# Designing a minibinder for a GyrI-like protein

The target is a bacterial GyrI-like domain-containing protein.

Target sequence: MNVDILTKASFSVIGKEGSGLASDGMQWVPPLWREAEAHFDEIAQLAKYDDQGRILGLWGAMTDPGHAFKPWASHGKYLAGVEVEHGAEAPVGWCQWTIPAFRFVVAPCSKADYASVFHAVLDEYFPAHGHVLAGAVQECYADGGGDTLALYFPIERL

Starting binder sequence: SRREREREARRRAREELRAALERSDERSPEEAVEEIAEALRRYLEARAEAEEGDSYRARYYLWAFNKALFFAFLHLEGLRELARLYLR

Modelled complex:
Amino acid sequence: MNVDILTKASFSVIGKEGSGLASDGMQWVPPLWREAEAHFDEIAQLAKYDDQGRILGLWGAMTDPGHAFKPWASHGKYLAGVEVEHGAEAPVGWCQWTIPAFRFVVAPCSKADYASVFHAVLDEYFPAHGHVLAGAVQECYADGGGDTLALYFPIERL
Amino acid sequence: SRREREREARRRAREELRAALERSDERSPEEAVEEIAEALRRYLEARAEAEEGDSYRARYYLWAFNKALFFAFLHLEGLRELARLYLR
């Protein structure tokens, strides 16, 4: 499989936050995206954009209940949002997270191969390269609602 | 002990997944999809409860499986392929 290893400095996201059982994630996570999309005009001016005018980072951010960006276990927190500049203030009804600096294994995937990519990274690539998950996995979606995304697997907290 | 019960539950769920995969040729496509998806969910849940020291892997696999179902991209052959993957 083709992955990239990269170091990403800490970055900030504004979005709709929720929490719940990891096993129930598809009950409480999709509503977060629907609310963020329905009310996006409230934060559109805060989002970072690339040089093509597309949202630079559409993040499904994840952290443990203690907000230490440890991997999910039985419970997790999720934020459906967009990357913003440090210091951007979330309006009422929105939350701001700052994801710590990590070294990541970045795996491109499609919606169709989401489950198999997770398995291949954690069960095949990580053991073959001596990696252990050092933090919560993050999702980065493509602007425009395409079938592609990138999964960010932390392997070292900086 | 609780750990022994969890390991036995995992073994039972694995056998049920294998059986659902094997009998899927005798089901309508809709029945096969439902049976394999439910058996995968139960196995991944039982695996997460029984595994020590590496529970994030089993929990992420369950999360990713449920999200793949939500994306509506898992069909009968895709479910069979995932079942075979997890039965290795």

All structures and binding effects described here are computed predictions, not experimental measurements.

## Design 1

The starting binder is the first parent, meaning the best design so far. What follows from changing R to Y at position 59 and F to S at position 71, both in helix 3?

Result: A large predicted loss, so the parent stays. The binder's R59 rests against target A73 and S74, and its F71 against target K111 and Y114. Serine is probably too small to replace that ring, but the variant has no reliable pose to check.

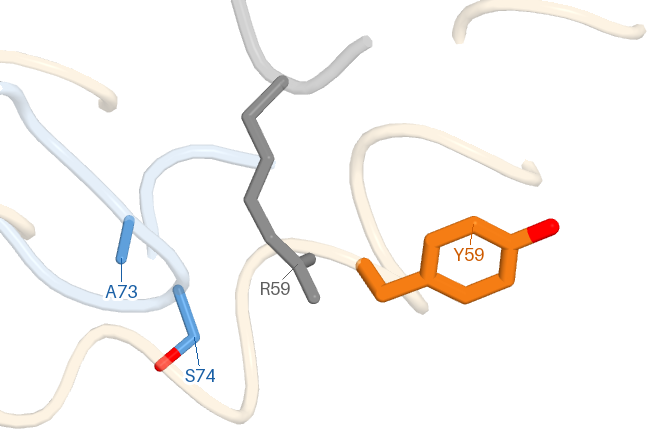
R to Y at position 59, overlaid on the parent's pose near A73 and S74, with the old side chain gray, the new one orange and target residues blue. These views use one predicted model apiece and draw its polar contacts as dashes; the text goes by what most predictions agree on, which may be fewer bonds.

## Design 2

How does the binder fare with R to Y at position 57 and Y to F at position 61?

Result: Predicted affinity falls sharply, and the parent is kept. Its R57 forms a salt bridge with target D123, while its Y61 hydrogen-bonds to that residue's backbone. Removing both charge and hydroxyl may leave this polar spot unsatisfied, though the new binding mode is uncertain.

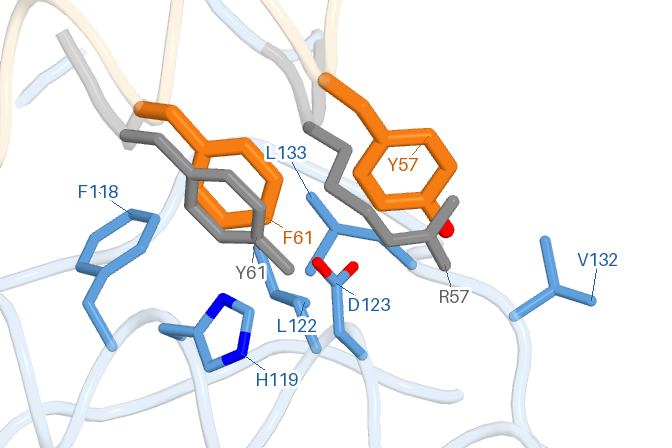
Y to F at position 61 and R to Y at position 57, near target H119, L122 and D123.

## Design 3

What happens with R to K at position 47, in helix 2, and R to Y at position 59?

Result: A predicted gain, making this the new parent. Binder R47 only grazes target D123, and K47 has no lasting contact. Y59 lies against target A73 and S74 as arginine does, perhaps offering a more rigid surface. The contacts do not clearly explain the gain, but tolerance of Y59 points to S71 as the likelier problem in design 1.

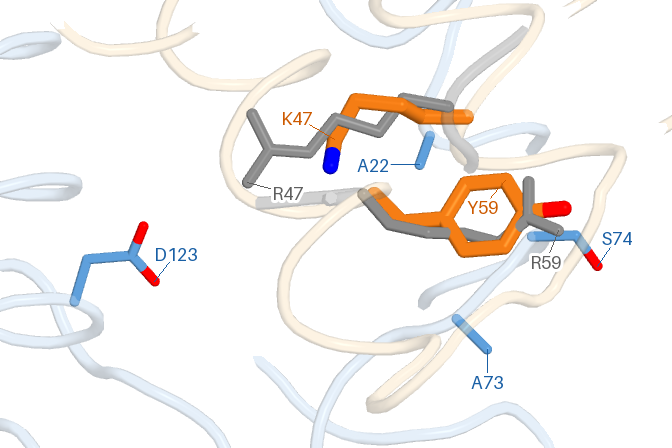
R to Y at position 59 and R to K at position 47, with target A73, S74 and D123.

## Design 4

What is the effect of L to G at position 62 and L to G at position 85, the latter in helix 4?

Result: The design is predicted to bind more weakly and is set aside. The leucines touch target S23 and H119, respectively, and neither glycine maintains contact. Binder L82 also leaves target A115. Besides removing packing surface, glycine may destabilize both helices.

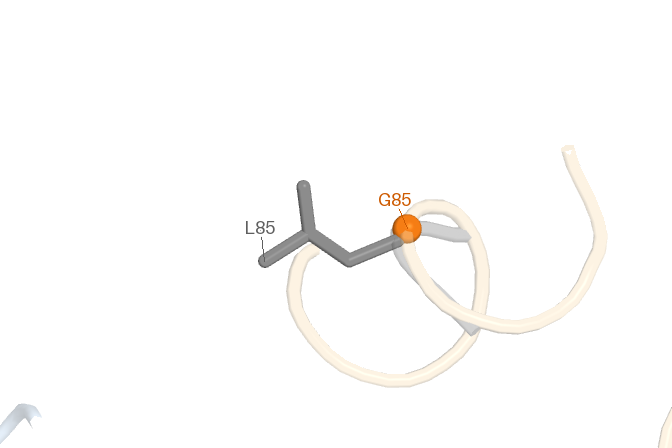
L to G at position 85, with the old binder overlaid on the new pose and no target residue close enough to draw.

## Design 5

Where do R to D at position 57 and L to F at position 85 lead?

Result: To a large predicted loss, leaving the parent in place. Binder D57 gives up arginine's salt bridge to target D123 and its hydrogen bond to the target's L122 backbone. Placing one acid near another plausibly causes repulsion. F85 still meets target H119, but binder L82 loses target A115, so the added bulk may also matter.

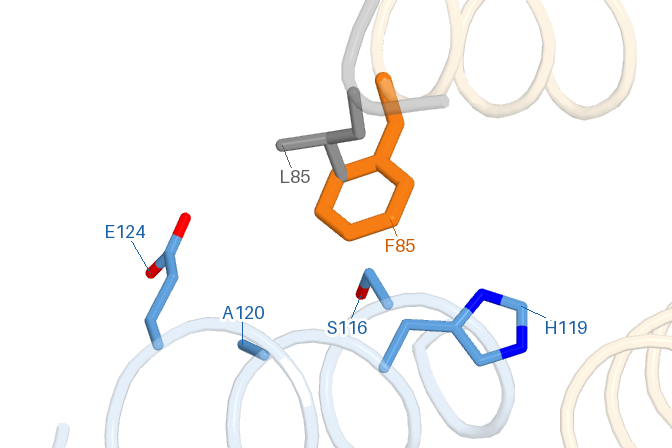
L to F at position 85, near target S116, H119 and E124.

## Design 6

How does helix 3 respond to N to S at position 66, K to M at position 67, A to Y at position 68 and F to E at position 70?

Result: Predicted affinity rises, and all four substitutions carry forward. Binder S66 hydrogen-bonds to the backbone of target S23, G25 and M26, where asparagine reaches only S23. M67 trades lysine's polar bonds with target E139 and Y141 for new packing against G25 and V29, while keeping Y114.

Binder Y68 covers target A115, which alanine hardly reaches, and E70 retains phenylalanine's contacts with target M26 and P30. A closer fit to this largely nonpolar surface may explain the gain, but no single substitution can be credited.

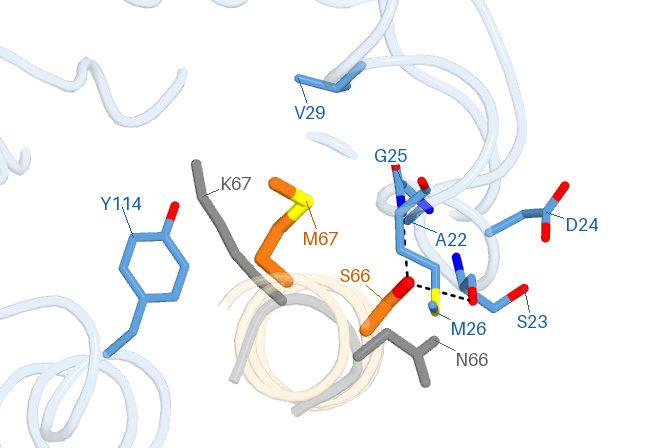
K to M at position 67 and N to S at position 66, with target S23, G25, M26, V29 and Y114.

## Design 7

What do A to G at position 72 and L to Y at position 74 do in the loop after helix 3?

Result: The design is predicted to bind more tightly and becomes the parent. Neither position touches the target consistently, before or after. Between them, binder F73 gains contact with target D147, so a change in loop shape is a possible, indirect explanation.

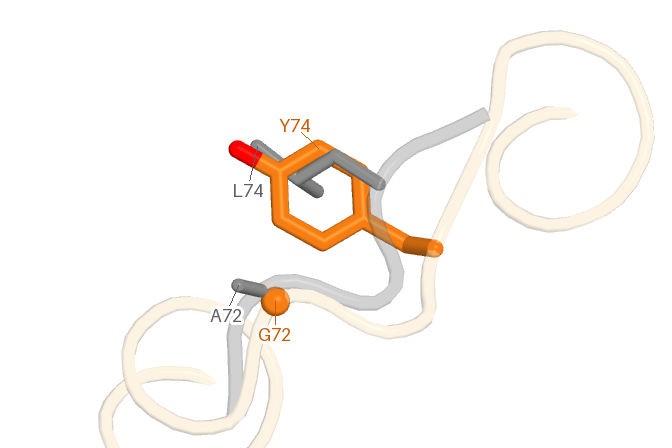
A to G at position 72 and L to Y at position 74, with no target residue close enough to draw.

## Design 8

What comes of A to V at position 37, in helix 2, and L to A at position 85?

Result: A predicted gain, and this design replaces the parent. Binder position 37 has no steady target contact in either form. A85 keeps target H119 but loses leucine's contact with target S116. The salt bridge from binder R57 to target D123 disappears, as does the bond from binder S66 to target S23. These contacts do not account for the improvement.

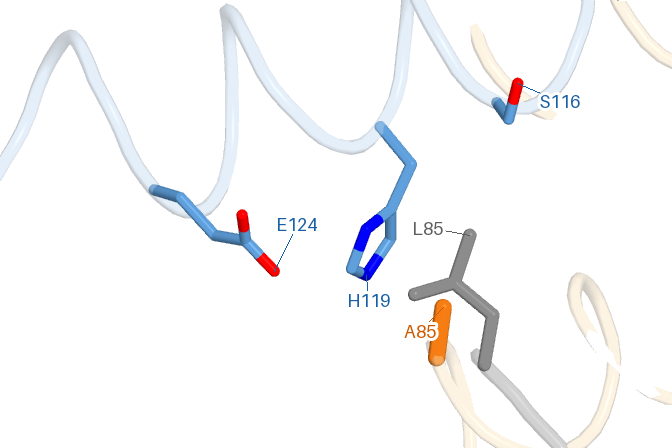
L to A at position 85, near target S116, H119 and E124.

## Design 9

How do Y to E at position 56 and Y to P at position 60 affect the binder?

Result: Predicted affinity drops steeply, so the parent remains. Its Y56 lies against target P71, V132 and L133, while its Y60 nestles among target P71, W72, F118, L122, L133 and V137. Both also hydrogen-bond to target backbone. E56 only brushes this region, and P60 keeps just target F118. A charge is a poor match for this hydrophobic patch, and proline may also distort helix 3.

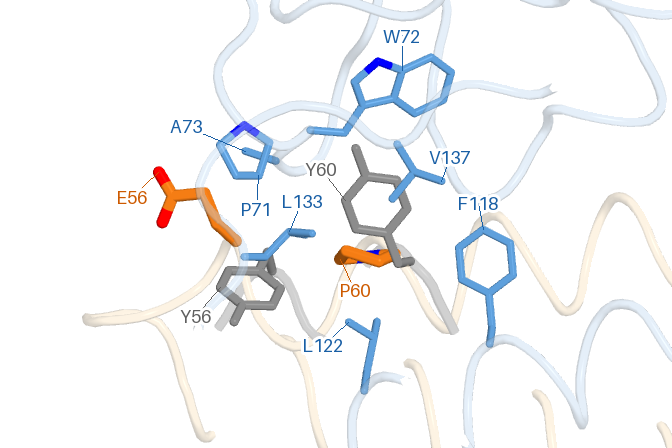
Y to P at position 60 and Y to E at position 56, with target P71, W72, F118, L133 and V137.

## Design 10

What is the outcome of R to Y at position 10, L to G at position 62, Y to A at position 68 and A to L at position 85?

Result: A large predicted loss, and nothing carries forward. The parent's R10, in helix 1, has no lasting target contact, and its A85 touches target H119. Its L62 meets target S23, and its Y68 covers target A112 and A115. Shrinking those last two side chains probably costs packing, although no dependable pose is available.

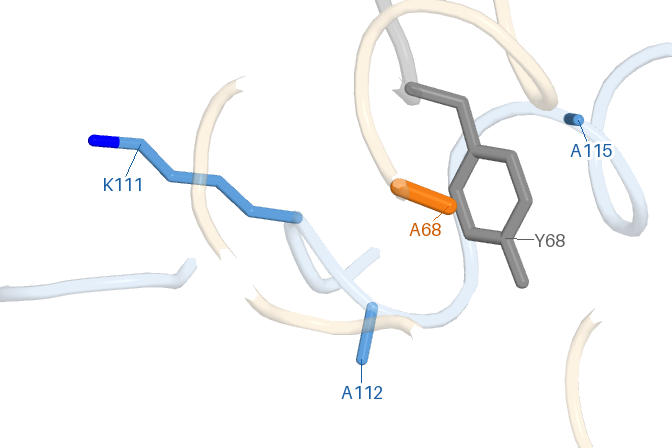
Y to A at position 68, overlaid on the parent's pose near target K111, A112 and A115.

## Design 11

What happens with Y to N at position 56 and M to S at position 67?

Result: The design is predicted to bind far more weakly and is dropped. Binder N56 keeps target P71 and finds a hydrogen bond to the target's W72 backbone, but loses V132 and L133. Binder S67 keeps target Y114 while giving up G25, V29 and P30. Short polar side chains seem unable to cover these nonpolar surfaces.

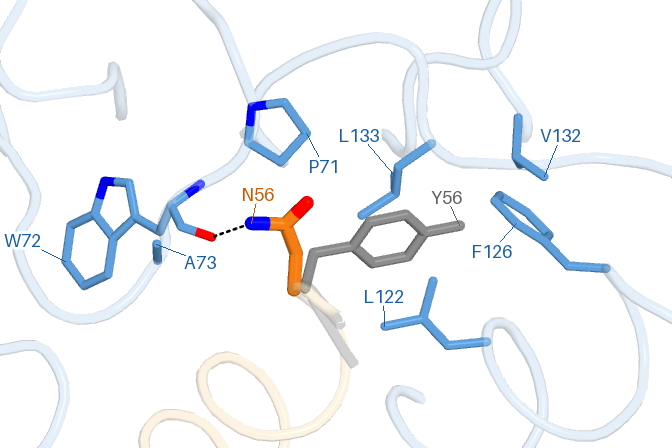
Y to N at position 56, with target P71, W72, V132 and L133.

## Design 12

How does the design fare with Y to H at position 60 and E to F at position 70?

Result: Predicted affinity falls a long way, and the parent stands. Binder H60 preserves most of tyrosine's packing but loses target V137 and the hydrogen bonds to the backbone of target W72 and V137. F70 meets target M26 and P30, just as glutamate does. The likelier cause is that histidine cannot reach as far as tyrosine's hydroxyl.

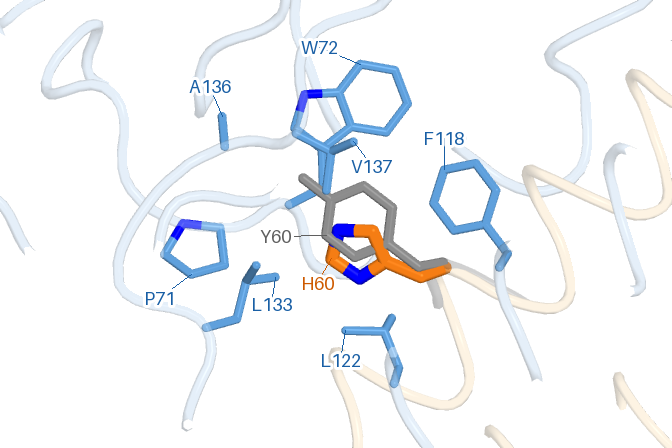
Y to H at position 60, among target W72, F118, L122, L133 and V137.

## Design 13

What follows from Y to F at position 56 and F to M at position 71?

Result: A large predicted loss, so the parent is retained. Binder F56 still touches target P71 and L133 and exchanges V132 for L122, but has no hydroxyl to bond with the L133 backbone. M71 keeps phenylalanine's partners, target K111 and Y114. Either the missing hydrogen bond or the loss of a flat ring at position 71 could be responsible.

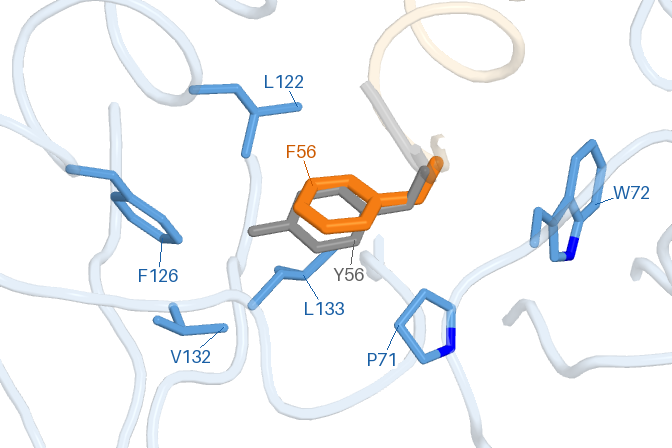
Y to F at position 56, with target P71, L122, V132 and L133.

## Design 14

What is the effect of F to Y at position 71 and A to L at position 85?

Result: Predicted affinity falls, and the parent is unchanged. Binder Y71 keeps its packing and adds a hydrogen bond to target Y141. L85 regains target S116 as binder L82 loses it. The contacts offer no clear explanation. Burying a hydroxyl may cost more than its bond returns, or alanine may suit position 85 better, consistent with design 8.

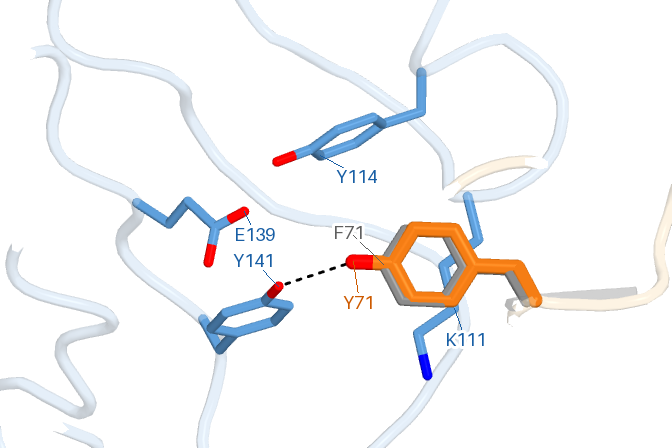
F to Y at position 71, with target K111, Y114, E139 and Y141.

## Design 15

Where do Y to E at position 56, R to W at position 57, A to V at position 64 and M to L at position 67 lead?

Result: The design is predicted to bind much more weakly and is not kept. No trustworthy pose emerges. The substitutions remove binder side chains that hydrogen-bond to the backbone of target L133 and L122. The parent's A64 sits against target Y114, A115 and F118, where valine may be crowded, and branched leucine may not reproduce M67's fit against target V29 and P30.

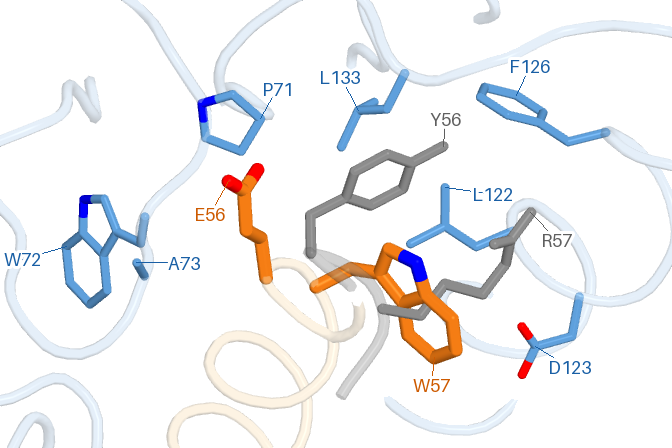
Y to E at position 56 and R to W at position 57, near target P71, L122, D123 and L133.

## Design 16

What comes of Y to I at position 60, A to V at position 64, M to L at position 67 and L to I at position 82?

Result: A large predicted loss, leaving the parent as it is. Without a reliable pose, the cause is uncertain. I60 lacks both the ring and the hydroxyl that tyrosine presents to target W72 and V137. V64 and L67 recur from design 15, while I82 reshapes a side chain that touches target A115 and S116. Hydrophobicity alone appears insufficient.

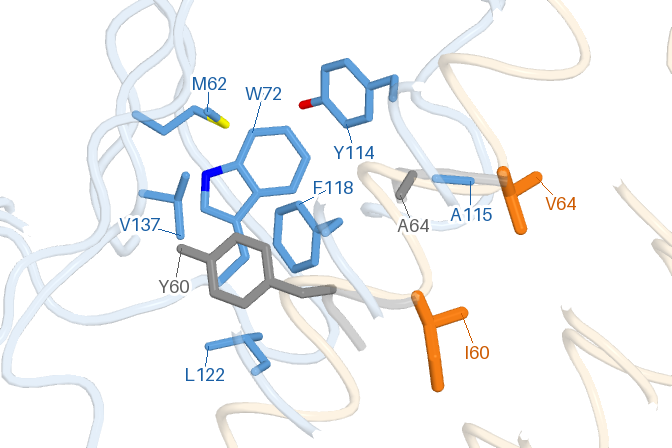
Y to I at position 60 and A to V at position 64, with target W72, Y114, A115, F118 and V137.

## Design 17

How does the binder respond to Y to H at position 61 and E to W at position 70?

Result: Predicted affinity is essentially unchanged, and the parent stays. Binder H61 still hydrogen-bonds to target D123 but loses the backbone bond and the packing against target H119 and L122. W70 adds target W33 to its contacts with M26 and P30. The effects may cancel, or both may be small. Tolerance of a ring here also points toward H60 as the problem in design 12.

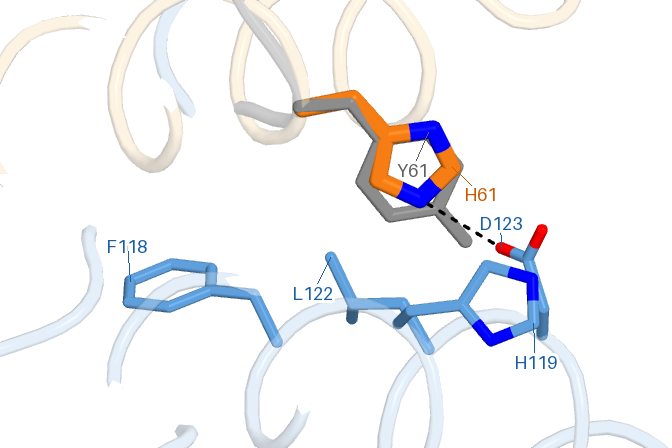
Y to H at position 61, near target H119, L122 and D123.

## Design 18

What happens with Y to K at position 60 and W to Y at position 63?

Result: Predicted affinity falls sharply, and the parent is kept. Its W63 fills a pocket lined by target A22, G25, V29, M62, W72, Y78 and F118, and hydrogen-bonds to target Y114. Tyrosine may underfill that space, while K60 would bring a charge into the neighboring hydrophobic site. Both explanations are tentative because the pose is unresolved.

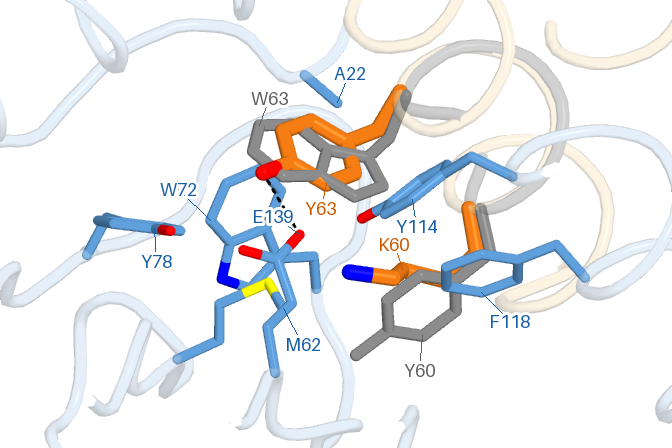
W to Y at position 63 and Y to K at position 60, with target M62, W72, Y78, Y114 and F118.

## What this target wants from a binder

The best binder is design 8, which also carries the substitutions from designs 3, 6 and 7. It shows a large predicted gain over the start, with a confidently modelled interface.

Final binder sequence: SRREREREARRRAREELRAALERSDERSPEEAVEEIVEALRRYLEAKAEAEEGDSYRAYYYLWAFSMYLEFGFYHLEGLRELARAYLR

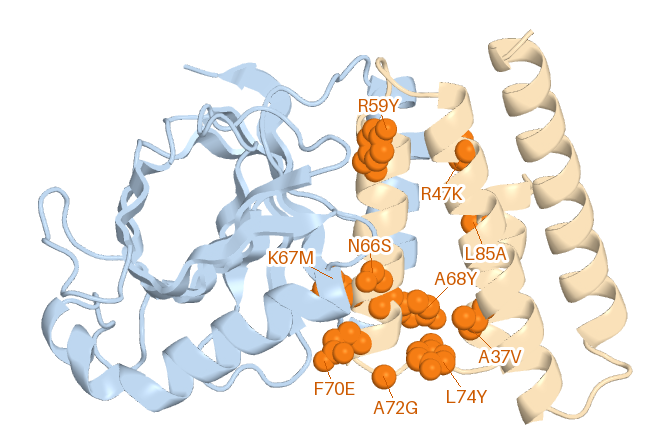
The final complex, with the target pale blue, the binder pale orange and side chains that differ from the start as orange spheres.

Binder helix 3 carries most of the interface. The predictions favor tyrosines at positions 56 and 60, combining hydrophobic packing with hydrogen bonds to target backbone, and tryptophan at 63 in the pocket around target W72 and F118. Every design altering these residues has a large predicted loss, though always alongside other substitutions.

Around this core, the favored binder has a small A64, a backbone-bonding S66, a flexible, nonpolar M67, and aromatic rings at 59, 68 and 71. Near target L122 and D123, the predictions favor R57 and a hydrogen-bonding residue at 61. Position 70 accepts varied side chains, and helix 4 fares best with L82 and a compact A85.

The predictions argue against charged or shortened side chains at the aromatic anchors, an acid at 57, and glycine or proline in the contacting helices. Extra polar contacts are no guarantee of a predicted gain, so the priority is to preserve the aromatic fit and its backbone hydrogen bonds.